# Side-chain preferences of a minibinder against a Flavobacterium T9SS sorting domain protein

A tyrosine on a β-strand, flanked by an arginine and a glycine-containing loop, marked the site examined here on the T9SS type A sorting domain-containing protein of *Flavobacterium* sp. The sequence used may represent a single domain of that protein. The binder was a 67-residue minibinder of two helices joined by a loop. All structures were computed, and every change in binding is a prediction rather than a measurement.

Target sequence: PNEPSFGPYSKACTIKTPMQARAIASDVQLEVVNVFEALAYPNPFAENFKLDVKTNSEASIQVRVYDMIGKLVEDKMINASDIQNFELGNQYPSGVYNVIVSQESNTKTLRVIKR

Starting binder sequence: SARERLLRLMREQMRSMEQDIRDLQDFDRYLREAGAPEDSQREVRNRIAIKQRALARVKRQYAEVAQ

In silico complex, binder last:
């Protein structure tokens, strides 16, 4: 969540500083609270769509797109810093597509519609 | 308390992960019914397995904190 008062400073990188005498709950909170959300927009799309990914990991993001009969039509590995501007779907035929967005063990499944 | 807040956040995370697994399982079923390529079906099943293991880890951590 975008910092409902979570921690004094709402960023995970504060966590890597305290390897000192830490409470078990504090350490587990920092490592377990995993932010991974994804959505595609616009949807439906006419030319292309982008992904809005909220993540606290810097690992690369894999994007796989399947058409209506389950054929893999796109498989990209994109740097997390680049994902906001990456465009997909430009020359897809009109139809419904299933998009699996993965980062490490995190996965979201999205459905998008090309007009 | 911090502990209670952490437990609540962990429960929210587990619910989200369970939904992600359901979504993947639904997609796996769709691919199977559509006769999708075996590679596509295997890739989705692999993602399910990865997510199930991650969920199991979070459940163990939850139990440790909840003690």
């Amino acid at each position: 969540p975008n910092e409902p008062s979570f921690g004094p400073y709402s960023k995970a990188c504060t966590i890597k500083t305290p390897m000192q005498a830490r409470a078990i709950a504090s350490d587990v909170q920092l490592e377990v609270v995993n932010v991974f959300e994804a959505l595609a927009y616009p949807n439906p799309f006419a030319e292309n769509f982008k992904l809005d990914v909220k993540t606290n990991s810097e690992a690369s993001i894999q994007v796989r797109v399947y058409d209506m009969i389950g054929k893999l039509v796109e498989d990209k590995m994109i740097n997390a810093s680049d994902i906001q501007n990456f465009e997909l779907g430009n020359q897809y035929p009109s139809g419904v597509y299933n998009v699996i967005v993965s980062q490490e063990s995190n996965t979201k499944t999205l459905r998008v519609i090309k007009r | 308390s911090a502990r209670e807040r952490l437990l609540r956040l962990m429960r929210e995370q587990m619910r989200s992960m369970e939904q992600d697994i359901r979504d993947l399982q639904d997609f796996d079923r769709y691919l199977r019914e559509a006769g999708a390529p075996e590679d596509s079906q295997r890739e989705v099943r692999n993602r399910i397995a990865i997510k199930q293991r991650a969920l199991a880890r979070v459940k163990r951590q939850y139990a440790e904190v909840a003690q």

In the starting model, the binder's first helix ran from the target's helical segment around Val28 and Val32 to the strands bearing Tyr66 and Ile100. The binder turned beside target Gly70, and its second helix returned past target Arg64 and Ser105. Each candidate carried one substitution and was compared with the reference, the best design up to that point.

## The end of the first helix and the charged stretch of the second

The first candidate, A34F, enlarged an alanine at the end of the first helix that had no persistent contact with the target. It was predicted to bind more weakly. The phenylalanine found no stable partner either, so the contacts did not explain the loss.

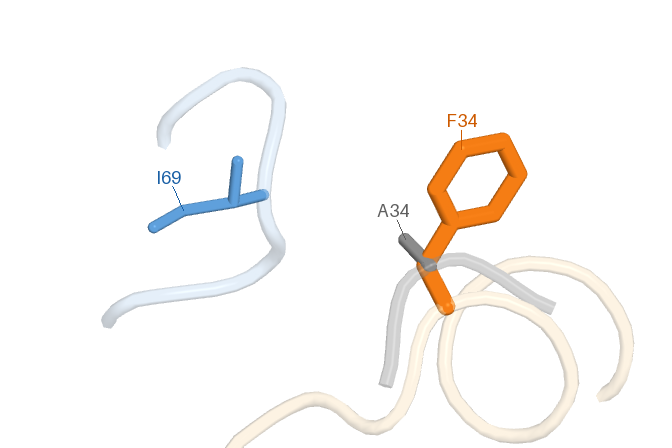
A34F near target Ile69, with the old side chain in gray, the new one in orange and the target residue in blue. Only one of the repeated predictions is pictured each time, with dashes for its possible hydrogen bonds; the text goes by what most predictions agree on, which may be fewer bonds.

Y30M replaced a tyrosine that lay against target Met68 and hydrogen-bonded to its backbone. Predicted binding was essentially unchanged, and the tyrosine was kept. The methionine only grazed target Met68, Asn98 and Arg111. The binder also shifted, bringing its Ala34 onto target Ile69 and its Gln61 away from target Val32, so gains and losses may have cancelled.

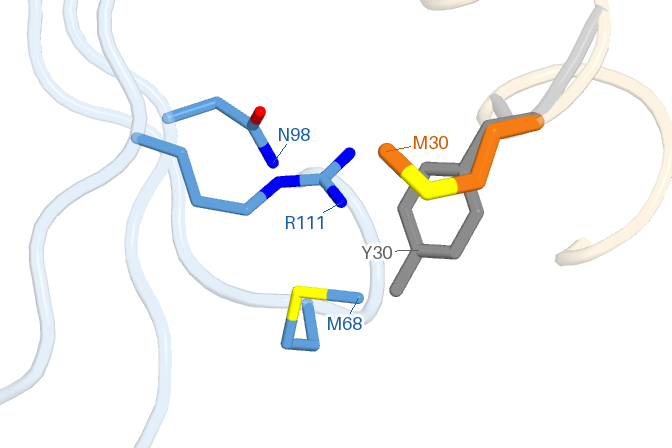
Y30M with target Met68, Asn98 and Arg111, the old binder superposed on the new pose.

Binder Arg47 formed hydrogen bonds with target Thr107 and the backbone of Glu104, and R47K exchanged it for lysine. This candidate was predicted to bind more weakly. The lysine bonded instead to target Gln62 and Ser102 and rested on Ile100, close to the positive charge of Arg64. Elsewhere, binder Lys51 gained a bond to the backbone of target Ser105, while contacts with target Val32 were lost. Charge repulsion and the loss of arginine's broad hydrogen-bonding group probably both contributed.

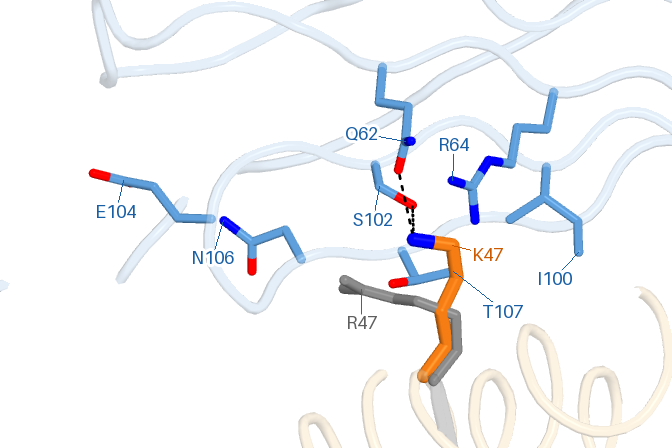
R47K among target Gln62, Arg64, Ile100, Ser102, Glu104 and Thr107.

E43D shortened a glutamate that lay along target Arg64, formed a salt bridge with it and hydrogen-bonded to target Tyr66. The candidate was predicted to bind more tightly and became the reference. Aspartate retained only the salt bridge, and binder Gln61 gained a hydrogen bond to target Glu31. A shorter acid may have held the charge pair at a lower cost in side-chain freedom.

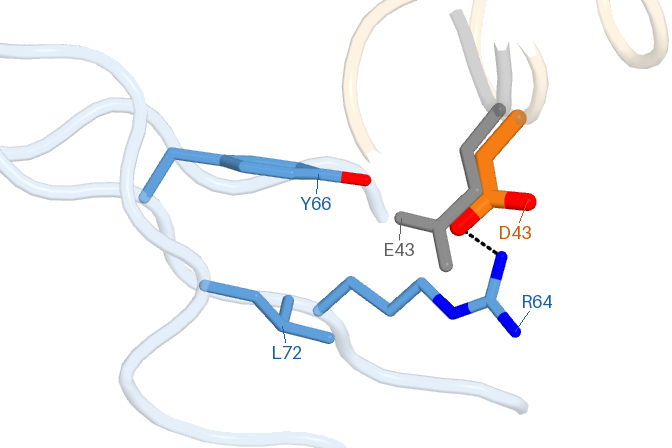
E43D beside target Arg64, Tyr66 and Leu72.

## The turn and the far ends of the helices

With Asp43 in place, A36F put an aromatic ring on the loop alanine that sat against target Gly70. The result was predicted to bind far more weakly, and it could not be placed reliably on the target. Glycine allows a close approach to the backbone, which probably left room for a methyl group but not a ring.

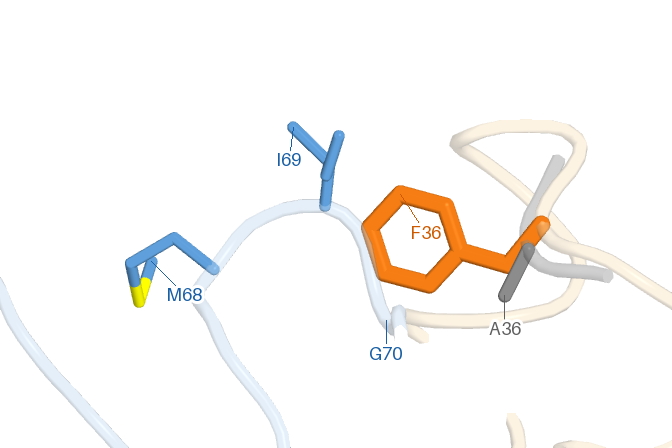
A36F beside target Met68, Ile69 and Gly70.

Near the binder's C-terminus, Q61A removed the glutamine that touched target Val28 and bonded to Glu31. The prediction hardly moved, and the reference stood. Alanine only brushed Val28, suggesting that the glutamine's interactions added little.

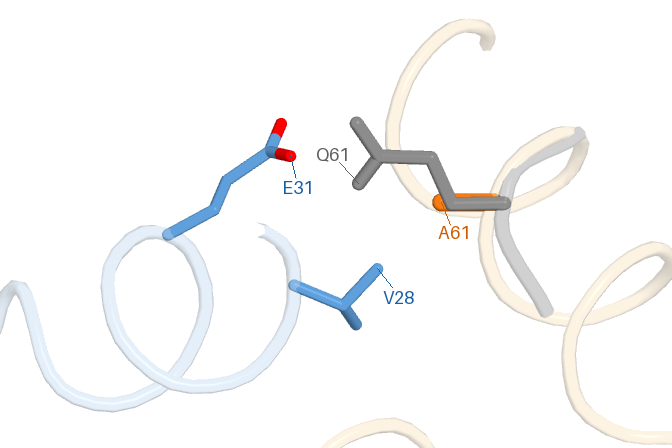
Q61A with target Val28 and Glu31.

P37G replaced the loop proline that rested on target Lys71. This candidate was predicted to bind much more weakly. Glycine made no lasting contact, and binder Arg47 left target Glu104 and Thr107 for Gln62, near the like-charged Arg64, although binder Asp43 gained a bond to target Tyr66. Exchanging the most constrained residue for the most flexible may have loosened the turn and disturbed the helix that followed.

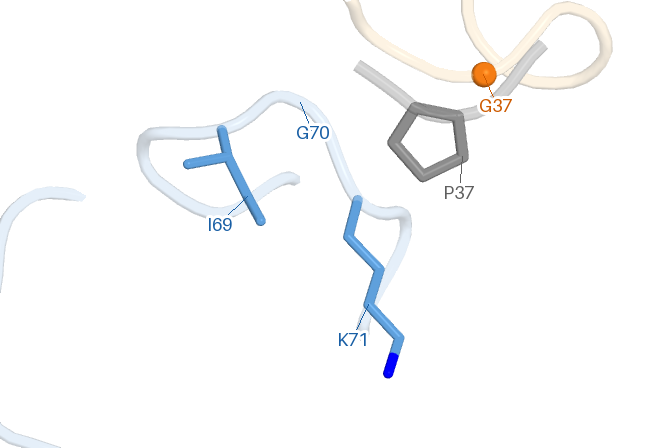
P37G next to target Ile69, Gly70 and Lys71.

E64Q neutralized a binder glutamate that had no regular partner on the target. Binding was predicted to stay about the same, and the substitution was not adopted. The glutamine likewise remained unengaged.

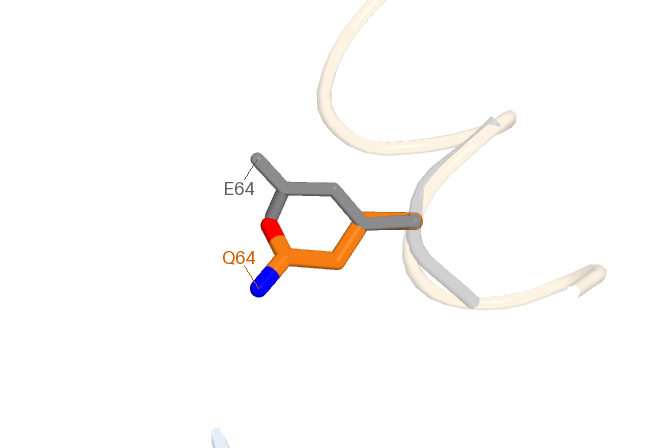
E64Q with the old binder superposed on the new pose and no target residue near enough to draw.

Near the N-terminus, L6Y altered a leucine in contact with target Ala25 and Gln29. The candidate was predicted to bind about as tightly as the reference, which was retained. Tyrosine bonded to the backbone of target Glu31 and, along with binder Gln13, met target Val33. Meanwhile binder Met10 lost target Val28 and Val32, and binder Gln61 also lost Val28, in what appeared to be an even trade.

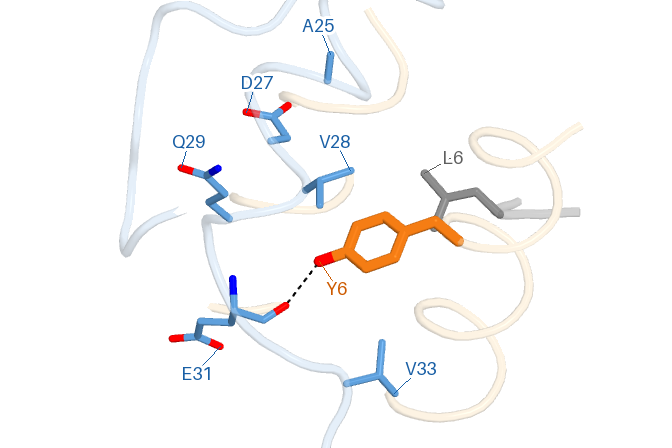
L6Y among target Ala25, Val28, Gln29, Glu31 and Val33.

Binder Ser40 sat against target Tyr66 and hydrogen-bonded to the backbone of Gly70, and S40E made it longer and charged. The design was predicted to bind far more weakly, with no dependable bound arrangement. Glutamate was probably too large for this space and could not donate a hydrogen bond as the hydroxyl could.

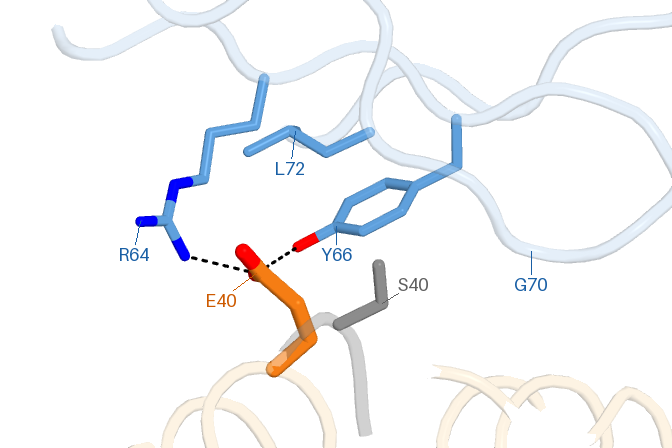
S40E with target Arg64, Tyr66, Gly70 and Leu72.

E64A returned to the binder's unengaged Glu64 and cut it back to a methyl group. No appreciable change in binding was predicted, so the reference remained. Alanine also stayed clear of the target, consistent with a position outside the interface.

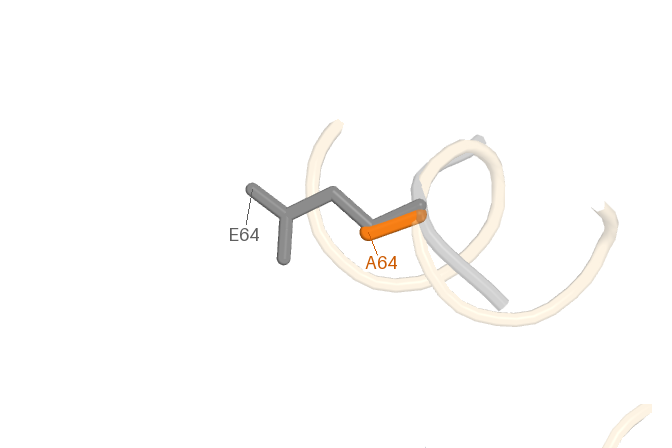
E64A with the old binder overlaid on the new pose and no target residue within drawing range.

Q61G deleted the side chain that met target Val28 and Glu31. Predicted binding stayed level, and glutamine was kept. Glycine had no sustained contact, which supported the inference from alanine that this side chain was dispensable.

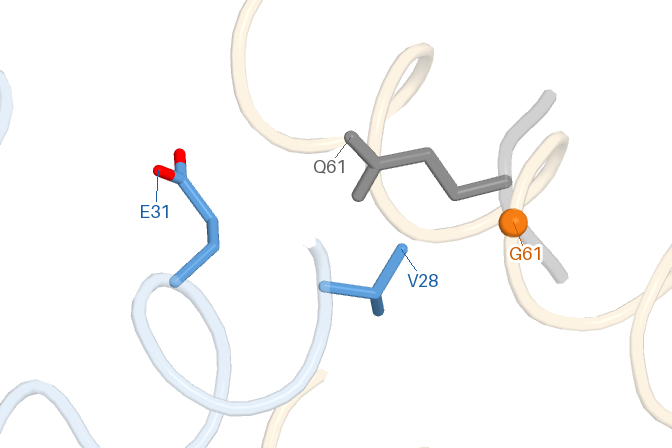
Q61G near target Val28 and Glu31.

## The face against the target's strands and loops

A34I introduced a branched side chain where the reference's alanine only skimmed target Ile69. This candidate was predicted to bind more tightly, making E43D+A34I the reference. The isoleucine settled against Ile69, although packing was lost between binder Tyr30 and target Met68 and between binder Leu31 and target Gly70. Since phenylalanine had not helped here, the gain probably reflected a matching aliphatic shape more than hydrophobic bulk.

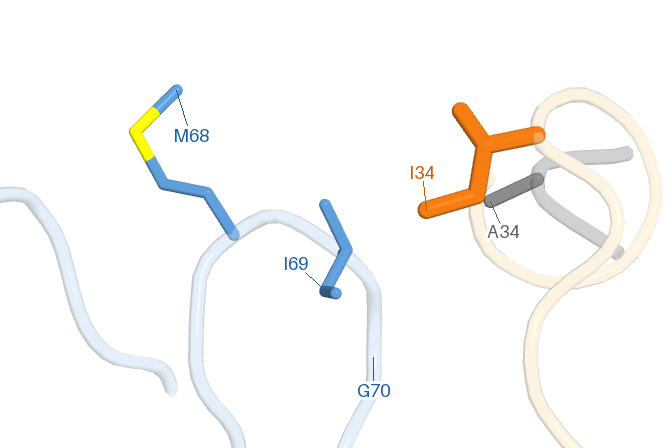
A34I beside target Met68, Ile69 and Gly70.

F27Y added a hydroxyl to the binder ring that lay on target Tyr66, Asn98 and Ile100. The candidate was predicted to bind far more weakly. Tyrosine kept the same neighbours, but binder Ala36 lost its packing with target Gly70, as did binder Arg47 with target Thr107. New hydrogen bonds from binder Asp43 and Arg47 did not compensate. The hydroxyl may have been costly to bury, or may have nudged the binder out of place.

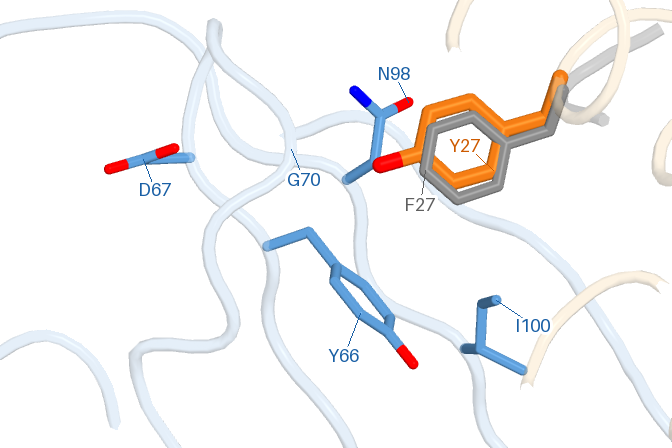
F27Y with target Tyr66, Asp67, Gly70, Asn98 and Ile100.

I50K placed a positive charge where isoleucine had leaned on target Ser105. Much weaker binding was predicted. Lysine still reached Ser105, but binder Arg47, one helical turn away, lost its bond to target Glu104 and moved toward Ile100 and Arg64. Binder Pro37 also parted from target Lys71. Repulsion from the new lysine may have displaced Arg47.

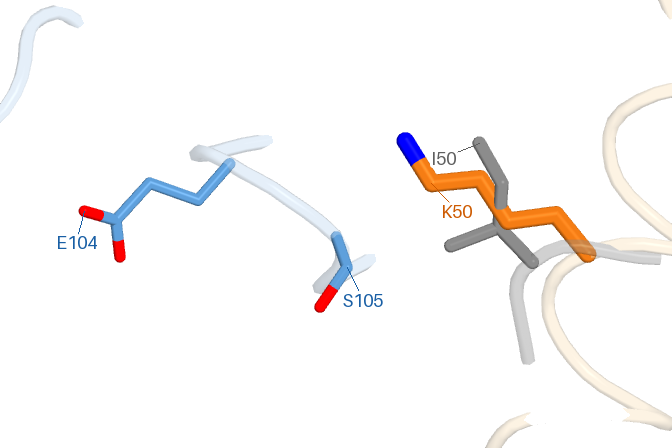
I50K next to target Glu104 and Ser105.

In A36H, histidine replaced the loop alanine adjoining target Gly70. This design was predicted to bind far more weakly. Histidine made only glancing contact with target Ile69, and binder Pro37 lost target Lys71, even though binder Tyr30 and Leu31 recovered their earlier packing. As with phenylalanine, a ring seemed too large for the position.

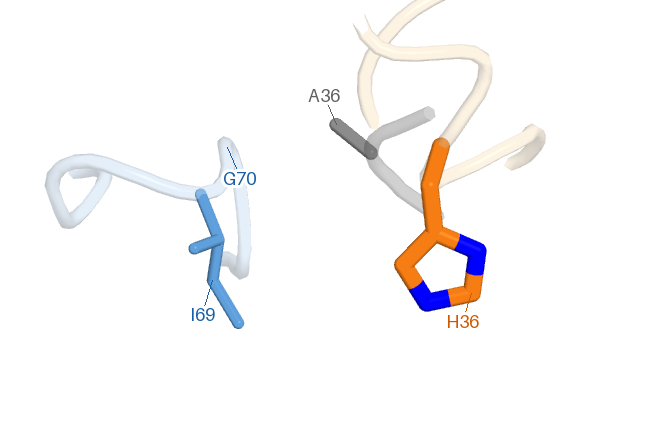
A36H beside target Ile69 and Gly70.

K51A trimmed a binder lysine in marginal contact with target Ser105, Asn106 and Thr107. The candidate was predicted to bind more tightly and was carried forward as the reference. Alanine scarcely reached Ser105, but binder Arg47 gained a hydrogen bond to the backbone of target Asn106 while giving up its packing on Thr107. That exchange had also occurred with F27Y, so it was no guarantee of improvement. Removing a flexible, poorly paired positive charge beside Arg47 may have been the benefit.

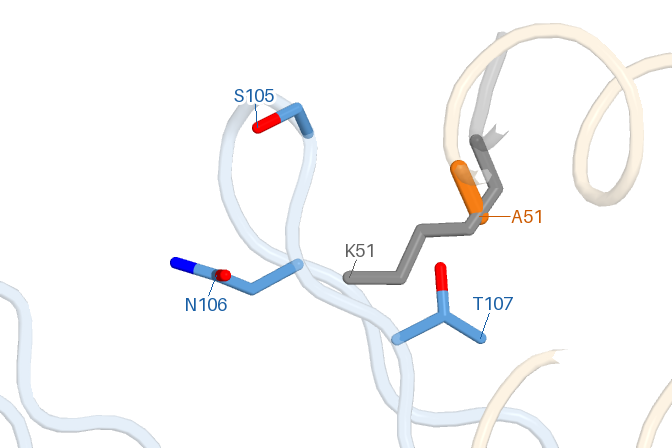
K51A with target Ser105, Asn106 and Thr107.

F27K substituted lysine for the phenylalanine covering target Tyr66, Asn98 and Ile100. It was predicted to bind much more weakly, and its position on the target was uncertain. A flexible, charged chain was presumably a poor match for a surface that had accommodated a flat, nonpolar ring.

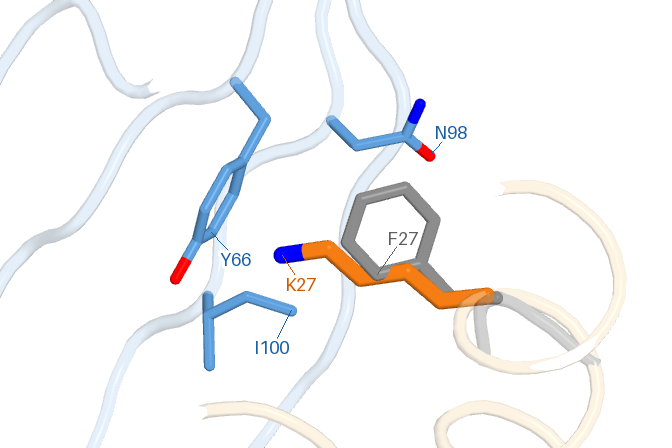
F27K superposed on the earlier design's pose, with target Tyr66, Asn98 and Ile100.

L24Q put a polar amide in place of a leucine that touched target Ile100 and Thr107. The candidate was predicted to bind more weakly. Glutamine kept Thr107 but lost Ile100, suggesting that nonpolar contact with that isoleucine mattered.

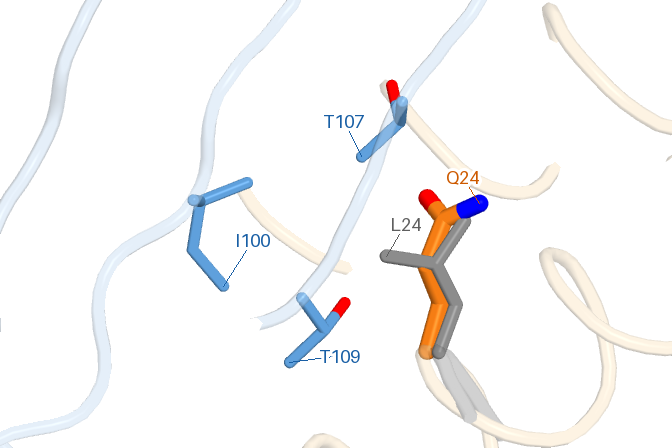
L24Q near target Ile100, Thr107 and Thr109.

## The interface as a whole

The best design was E43D+A34I+K51A. It was predicted to bind far more tightly than the starting binder, and its interface was modelled with confidence.

Final binder sequence: SARERLLRLMREQMRSMEQDIRDLQDFDRYLREIGAPEDSQRDVRNRIAIAQRALARVKRQYAEVAQ

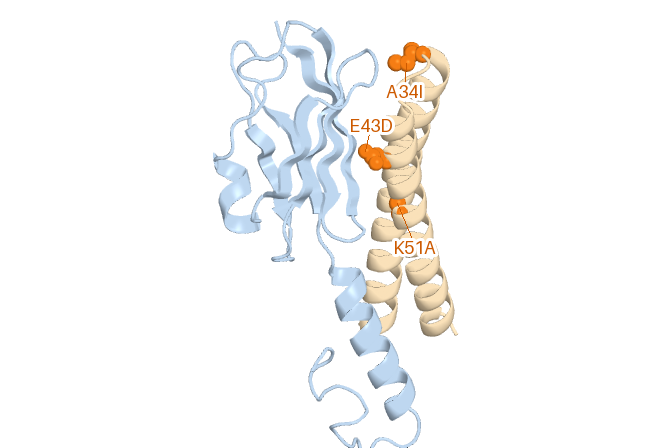
The whole final complex, with the target in pale blue, the binder in pale orange and the side chains that differ from the start as orange spheres.

The predictions favored a nonpolar centre, with binder Phe27 on target Tyr66, Asn98 and Ile100, and binder Leu24 alongside. Polar replacements were disfavored at both positions, even a single added hydroxyl on the ring. Around the target's Gly70 loop, the preferred binder had a small Ala36, a rigid Pro37, a short hydrogen-bonding Ser40 and an aliphatic Ile34 against target Ile69. Rings at binder positions 34 and 36, glycine at 37 and glutamate at 40 were the choices to avoid.

On the second helix, the predictions favored a short acid, Asp43, paired with target Arg64, and an arginine at position 47 bonded to target Thr107 and the backbone of Glu104 and Asn106. Next to that arginine, the nonpolar Ile50 and Ala51 were preferred to lysine. Binder positions 6, 30, 61 and 64 tolerated the substitutions tried, while the contacts of binder Ser16 and Asp20 with target Lys108 were present in the final model but untested. Overall, the predictions favored a binder with a compact turn, a nonpolar face on the target's strands and no surplus positive charge beside its Arg47.